Side-chain edits in a minibinder against YlqD

A phenylalanine on a helix of the target, the Bacillaceae protein YlqD, formed the centre of the site examined here. Polar residues lay along the same helix, and a nearby strand offered further hydrophobic side chains. The binder was a 92-residue miniprotein.

Target sequence: MKCIRKASVKHVLTSTKRAELTRSFEEEKVQLEREIKQLEFQYHHAQKKTPSQMVPSLKEKFDHEINRRQEKQQSLQFKMDQLNHLTEGSELFFEMTDVLIDVEVGSKWVSAENALTIVVKDGVVHEIRESENRET

Starting binder sequence: GVTVEELLAVVDRAAAAGDSIVQAAAALVAFMIERNGGREIPYSEDEIAEIKRRLAARLREHGYTESQARFVSNTAMELRGSEDAAALYALR

The predicted pose of the binder on its target:
Amino acid sequence: MKCIRKASVKHVLTSTKRAELTRSFEEEKVQLEREIKQLEFQYHHAQKKTPSQMVPSLKEKFDHEINRRQEKQQSLQFKMDQLNHLTEGSELFFEMTDVLIDVEVGSKWVSAENALTIVVKDGVVHEIRESENRET
Amino acid sequence: GVTVEELLAVVDRAAAAGDSIVQAAAALVAFMIERNGGREIPYSEDEIAEIKRRLAARLREHGYTESQARFVSNTAMELRGSEDAAALYALR
């Protein structure tokens, strides 16, 4: 009989995966820098067409958008620093998913709290573990 | 649980140490994970909003910028002490 069980999918931080994440973070960094520069240019251009008594309102609108990007820059730097401190070979949680398992008379019944662990390494299922992690 | 007063104390210590905003965020996240055993702290939506407001205000009092204050308060409440959420955050 097939039953659905939860699985915790973890990815091994290989050198390939680290390089992939680093490249992705650097691309995002460049994109955020471009967006901020574009906003600064748009503000400067719009300021020239705005009556002086209305410039403070215009500036507030552009500052809001710039602050949002700066917040993302801080988040990105935090991720890059965390990645740099992770040991190669670390197993990183990626997602919870559903898997089909065979259940028969005599099978151990596993509660929803005891998900399987699926370890993926460079796109390949490397290991499947029974997990019995119960916290109090 | 983990109270807002405890989180503010971590912020105060980080600021007193001259920590960068990224260091302060790391200290706060690590504190929350340790205090709740790596499990998500079940804050209500009202608690999340109040904690975000108080953390951001305290960070601004210490001289961090608005964007820095928003980063830390949002990250702390997005992760809520979950070790799994912290790992996912680093993967994105």

At the start, binder V22 and A25 (helix 2), F71 (helix 4) and Y89 (helix 5) surrounded that phenylalanine, target F78. Helix 4 also met target Q70, E71, Q74 and S75, while helix 5 reached the strand at L92, F93 and F94. All structures were modelled, and computation, not measurement, decided whether an edit strengthened, weakened or maintained binding. Each mutant was made from and compared with the reference, the best design up to that point.

(1) L88A, in helix 5, was superior to the starting design by the score and became the reference. The leucine had rested on target F94; the alanine lay against F93, and binder L91 gained contact with target L21. A smaller side chain may have let the helix settle differently against the strand.

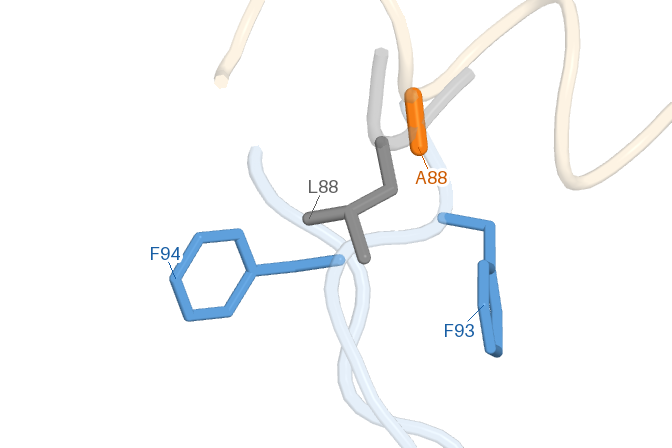
L88A beside target F93 and F94, with the old side chain in gray, the new one in orange and target residues in blue. In every panel, a dashed line is a polar contact in that particular model; the description keeps to bonds found in a majority of the models.

(2) F71Q, in helix 4, sharply decreased predicted affinity. The ring had lain across target Q74, S75 and F78, whereas the mutant could not be placed reliably on the target. A flexible, polar amide was probably a poor substitute for that broad hydrophobic face.

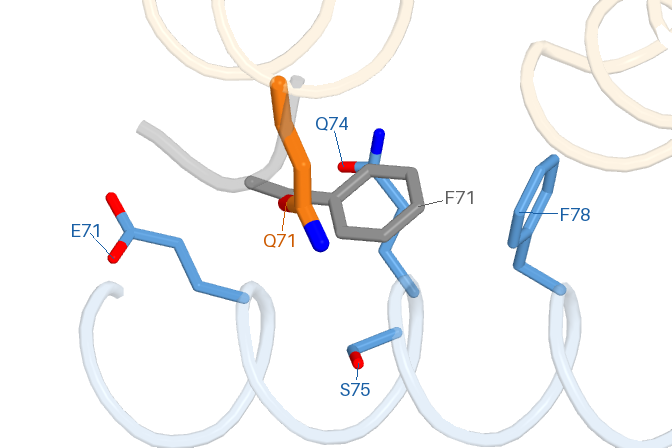
F71Q with target E71, Q74, S75 and F78.

(3) R92W, at the binder's C terminus, was far inferior by the score. The arginine had hydrogen-bonded through its backbone to target K79, and no dependable binding mode emerged with tryptophan. Since tryptophan retains the same backbone, that contact alone did not explain the result.

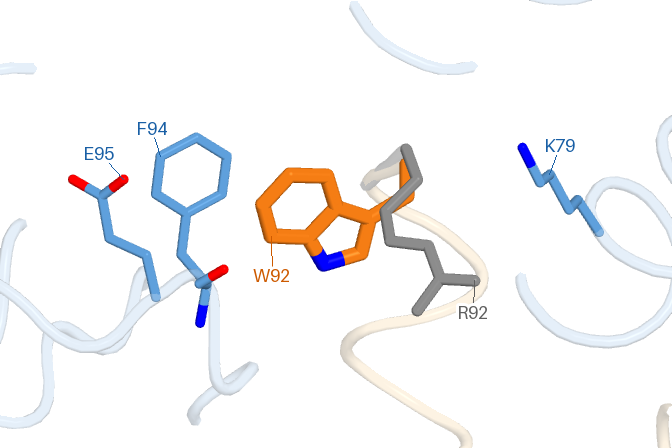
R92W with target K79, F94 and E95.

(4) With D84N, in helix 5, predicted affinity decreased greatly. The aspartate had rested against target F93, and the mutant's position on the target was uncertain. Asparagine is similar in size but neutral, which suggested a role for the charge, although the contact with F93 did not reveal one.

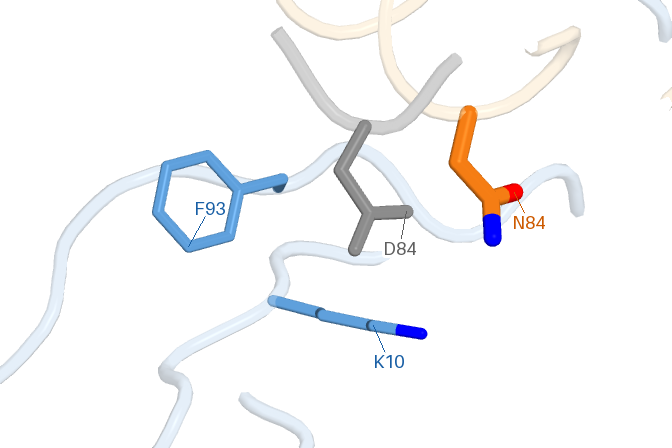
D84N with target K10 and F93.

(5) F71I was far inferior to the reference by the score. The phenylalanine's packing against target Q74, S75 and F78 gave way to a poorly defined complex. Hydrophobicity alone was apparently insufficient, perhaps because a short, branched side chain cannot cover the same surface as a flat ring.

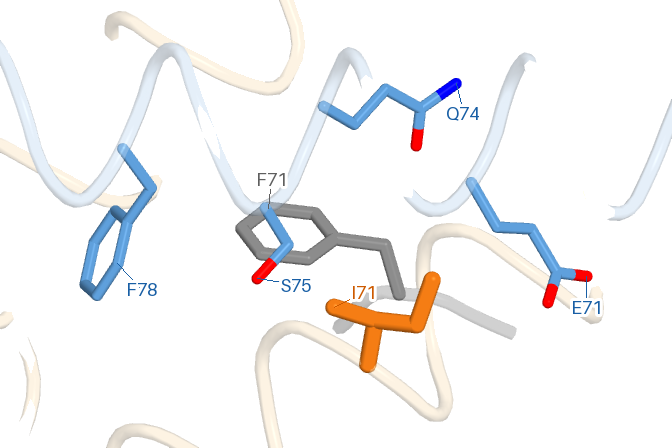
F71I with target E71, Q74, S75 and F78.

(6) S67Y, in helix 4, caused a large decrease in predicted affinity. In the reference, the serine sat against target N67, Q70 and E71; with tyrosine, the model found no convincing arrangement of the two chains. The helices may have approached too closely here to admit a ring.

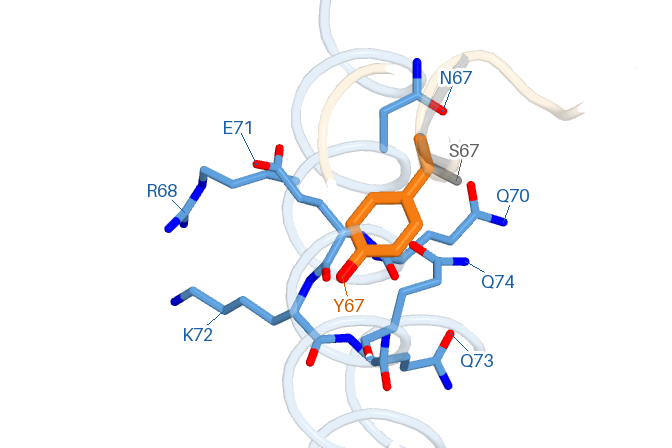
S67Y laid onto the earlier design's pose, with target N67, R68, Q70, E71, K72, Q73 and Q74.

(7) A88I proved far inferior by the score. The alanine had touched target F93, but the isoleucine mutant had no trustworthy placement. As alanine had also outranked leucine, the position seemed to prefer a small residue, and isoleucine's branch next to the backbone may have been especially hard to accommodate.

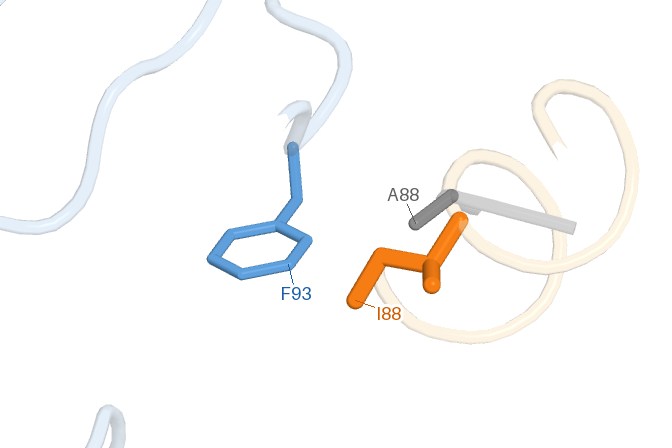
A88I with target F93.

(8) Y89A, in helix 5, decreased predicted affinity steeply. The tyrosine had hydrogen-bonded to target S75 and leaned on F78 and K79, and without it the complex could not be modelled with confidence. Alanine removed the ring and hydroxyl together, so this mutant did not separate their contributions.

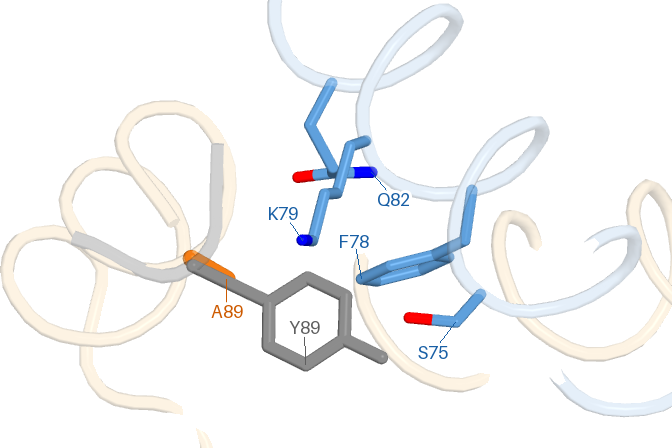
Y89A with target S75, F78, K79 and Q82.

(9) A90L, in helix 5, greatly increased predicted affinity and was carried forward with L88A. The alanine had only grazed target L21, F25 and K79, whereas leucine packed against F25, K79 and L83, probably filling an underused hydrophobic space. Elsewhere, binder V29 reached target F78 and binder A87 reached target L92 and F93, while binder A88 lost its packing against F93.

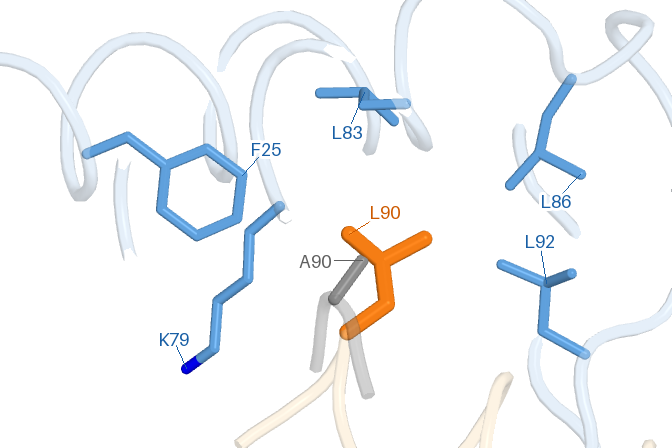
A90L with target F25, K79, L83, L86 and L92.

(10) By the score, F71L was far inferior to the new reference. Leucine kept the contacts with target Q74 and S75 but lost F78, as did binder V22. Together with the glutamine and isoleucine mutants, this suggested that position 71 needed an aromatic ring to engage target F78.

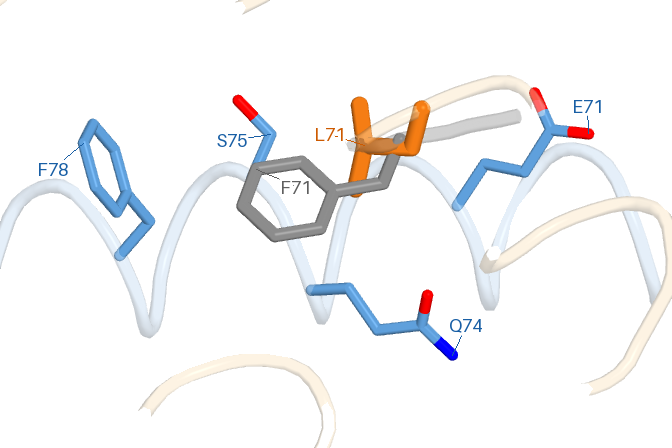
F71L with target E71, Q74, S75 and F78.

(11) Q68Y, in helix 4, decreased predicted affinity. Both side chains lay against target Q74, but the packing around target F78 shifted, with binder T75 gaining contact and binder V22 losing it. The bulkier residue may have disturbed the seating of the helices.

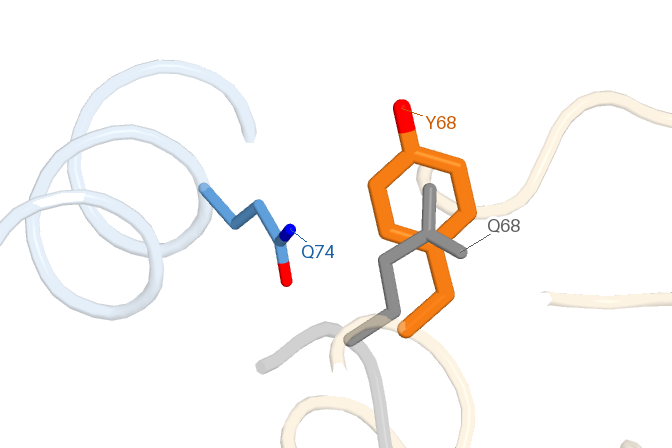
Q68Y with target Q74.

(12) A87Q, in helix 5, was superior by the score and joined L88A/A90L in the reference. Glutamine preserved alanine's contacts with target L92 and F93 and added a hydrogen bond to the F93 backbone, a plausible source of the gain because amides pair well with exposed strand edges. Binder R92 also gained a hydrogen bond to the target F94 backbone, and binder R70 gained packing against target E71. Binder L90 exchanged target F25 for Q82, and binder L91 left target L21.

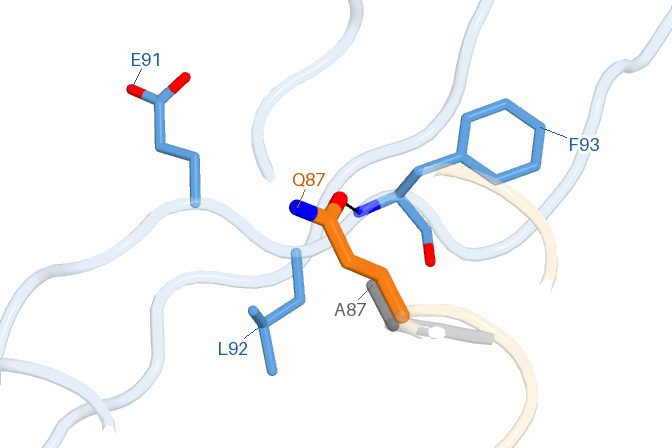
A87Q with target E91, L92 and F93.

(13) With Q68I, predicted affinity decreased. Isoleucine still touched target Q74, but the hydrogen bond from the binder backbone to that residue disappeared. Binder R70 lost its packing against target E71, while binder L91 regained target L21. Like tyrosine, isoleucine may have suited this polar stretch less well than flexible glutamine.

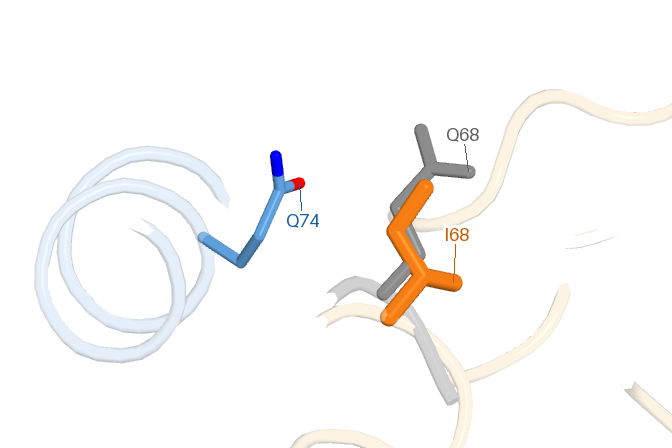
Q68I with target Q74.

(14) A25W, in helix 2, was inferior by a wide margin in the score. Tryptophan kept alanine's contact with target F78 and reached S75, and binder L90 regained target F25. However, binder F71 lost target F78, binder S67 lost its packing against target Q70, and binder N74 lost its hydrogen bond to target E71. The large indole probably crowded helix 4 out of position.

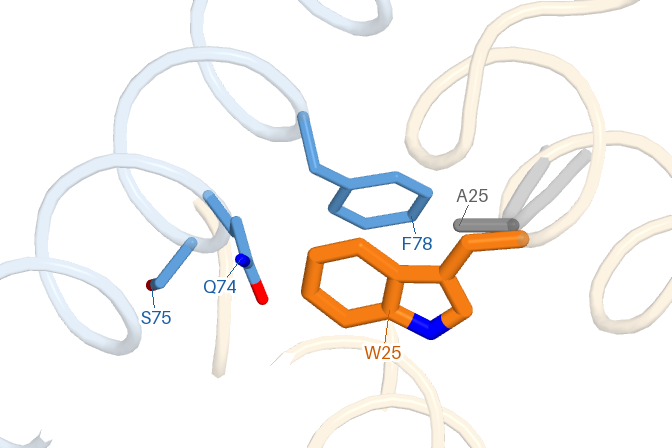
A25W with target Q74, S75 and F78.

(15) D84E left predicted affinity essentially unchanged and was not retained. Glutamate rested against target F93 as aspartate had. Set beside D84N, which was made in an earlier reference, this hinted that negative charge mattered more than side-chain length.

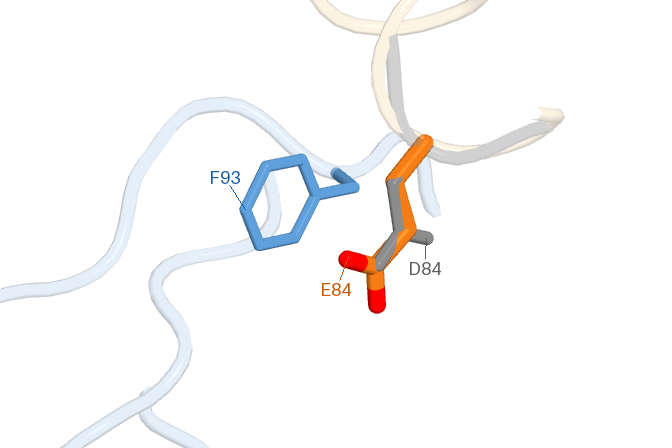
D84E with target F93.

(16) E66D, in helix 4, was about level with the reference by the score, and glutamate was kept. Either acid only brushed target N67, consistent with a peripheral position. Binder R70 lost its packing against target E71 at no evident cost.

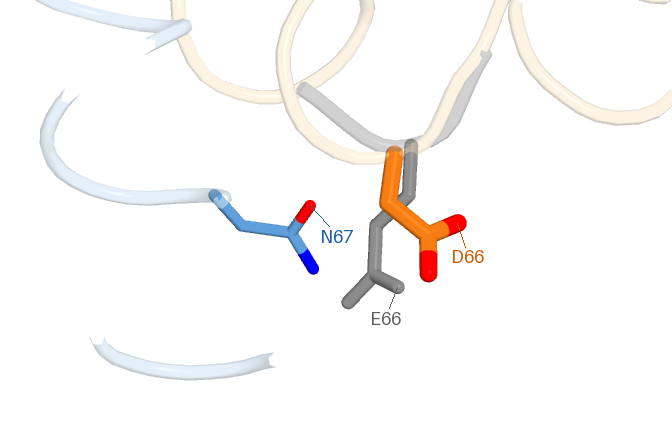
E66D with target N67.

(17) R70H, in helix 4, made no appreciable difference to predicted affinity and was not adopted. Arginine had packed against target E71, whereas histidine scarcely reached it. This pairing, a salt bridge in the starting design, therefore seemed to contribute little in the reference.

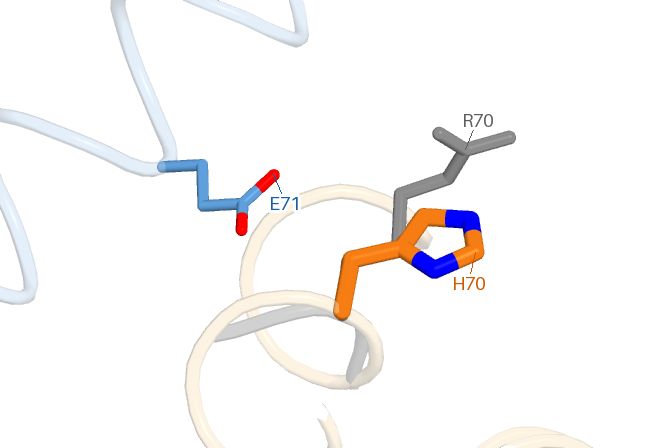
R70H with target E71.

(18) Y89M was comparable by the score, so the reference stood. Methionine maintained the packing against target F78 and K79 but lost the hydrogen bonds to S75 and K79, and binder L90 lost target L83. Given the earlier result with alanine, hydrophobic bulk appeared more important here than hydrogen bonding.

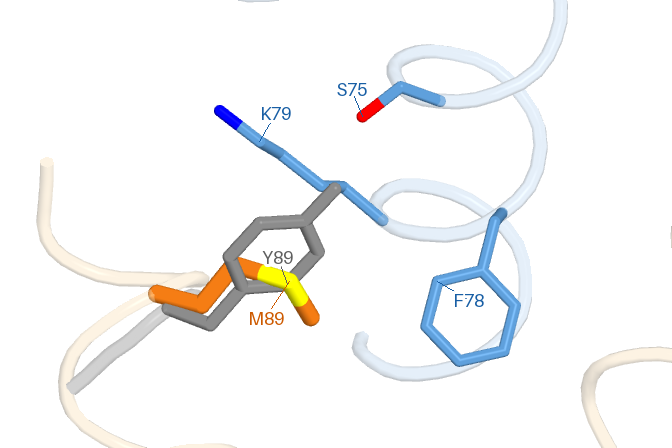
Y89M with target S75, F78 and K79.

The best design overall was A87Q/L88A/A90L. It was far superior to the start by the score, and its interface was predicted with confidence.

Final binder sequence: GVTVEELLAVVDRAAAAGDSIVQAAAALVAFMIERNGGREIPYSEDEIAEIKRRLAARLREHGYTESQARFVSNTAMELRGSEDAAQAYLLR

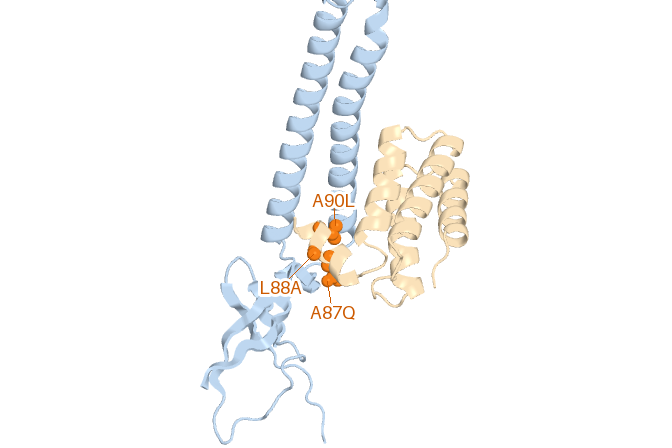
The whole final complex, with the target in pale blue, the binder in pale orange and the side chains of A87Q/L88A/A90L as orange spheres.

The predictions favored a binder that enclosed target F78 in hydrophobic side chains, here V22, A25, V29, F71 and Y89. Position 71 called for phenylalanine over glutamine, isoleucine or leucine, whereas position 89 accepted either tyrosine or methionine. Elsewhere in helix 5, the preferred residues were leucine at 90, against target K79, Q82 and L83, and glutamine at 87, bonded to the target strand's backbone. The models also favored small residues at binder positions 25, 67 and 88, glutamine at 68, an acid at 84 and arginine over tryptophan at 92, while 66 and 70 tolerated the edits tried. The changes to avoid were adding bulk at the small positions, removing the ring at 71, truncating 89 and neutralizing 84.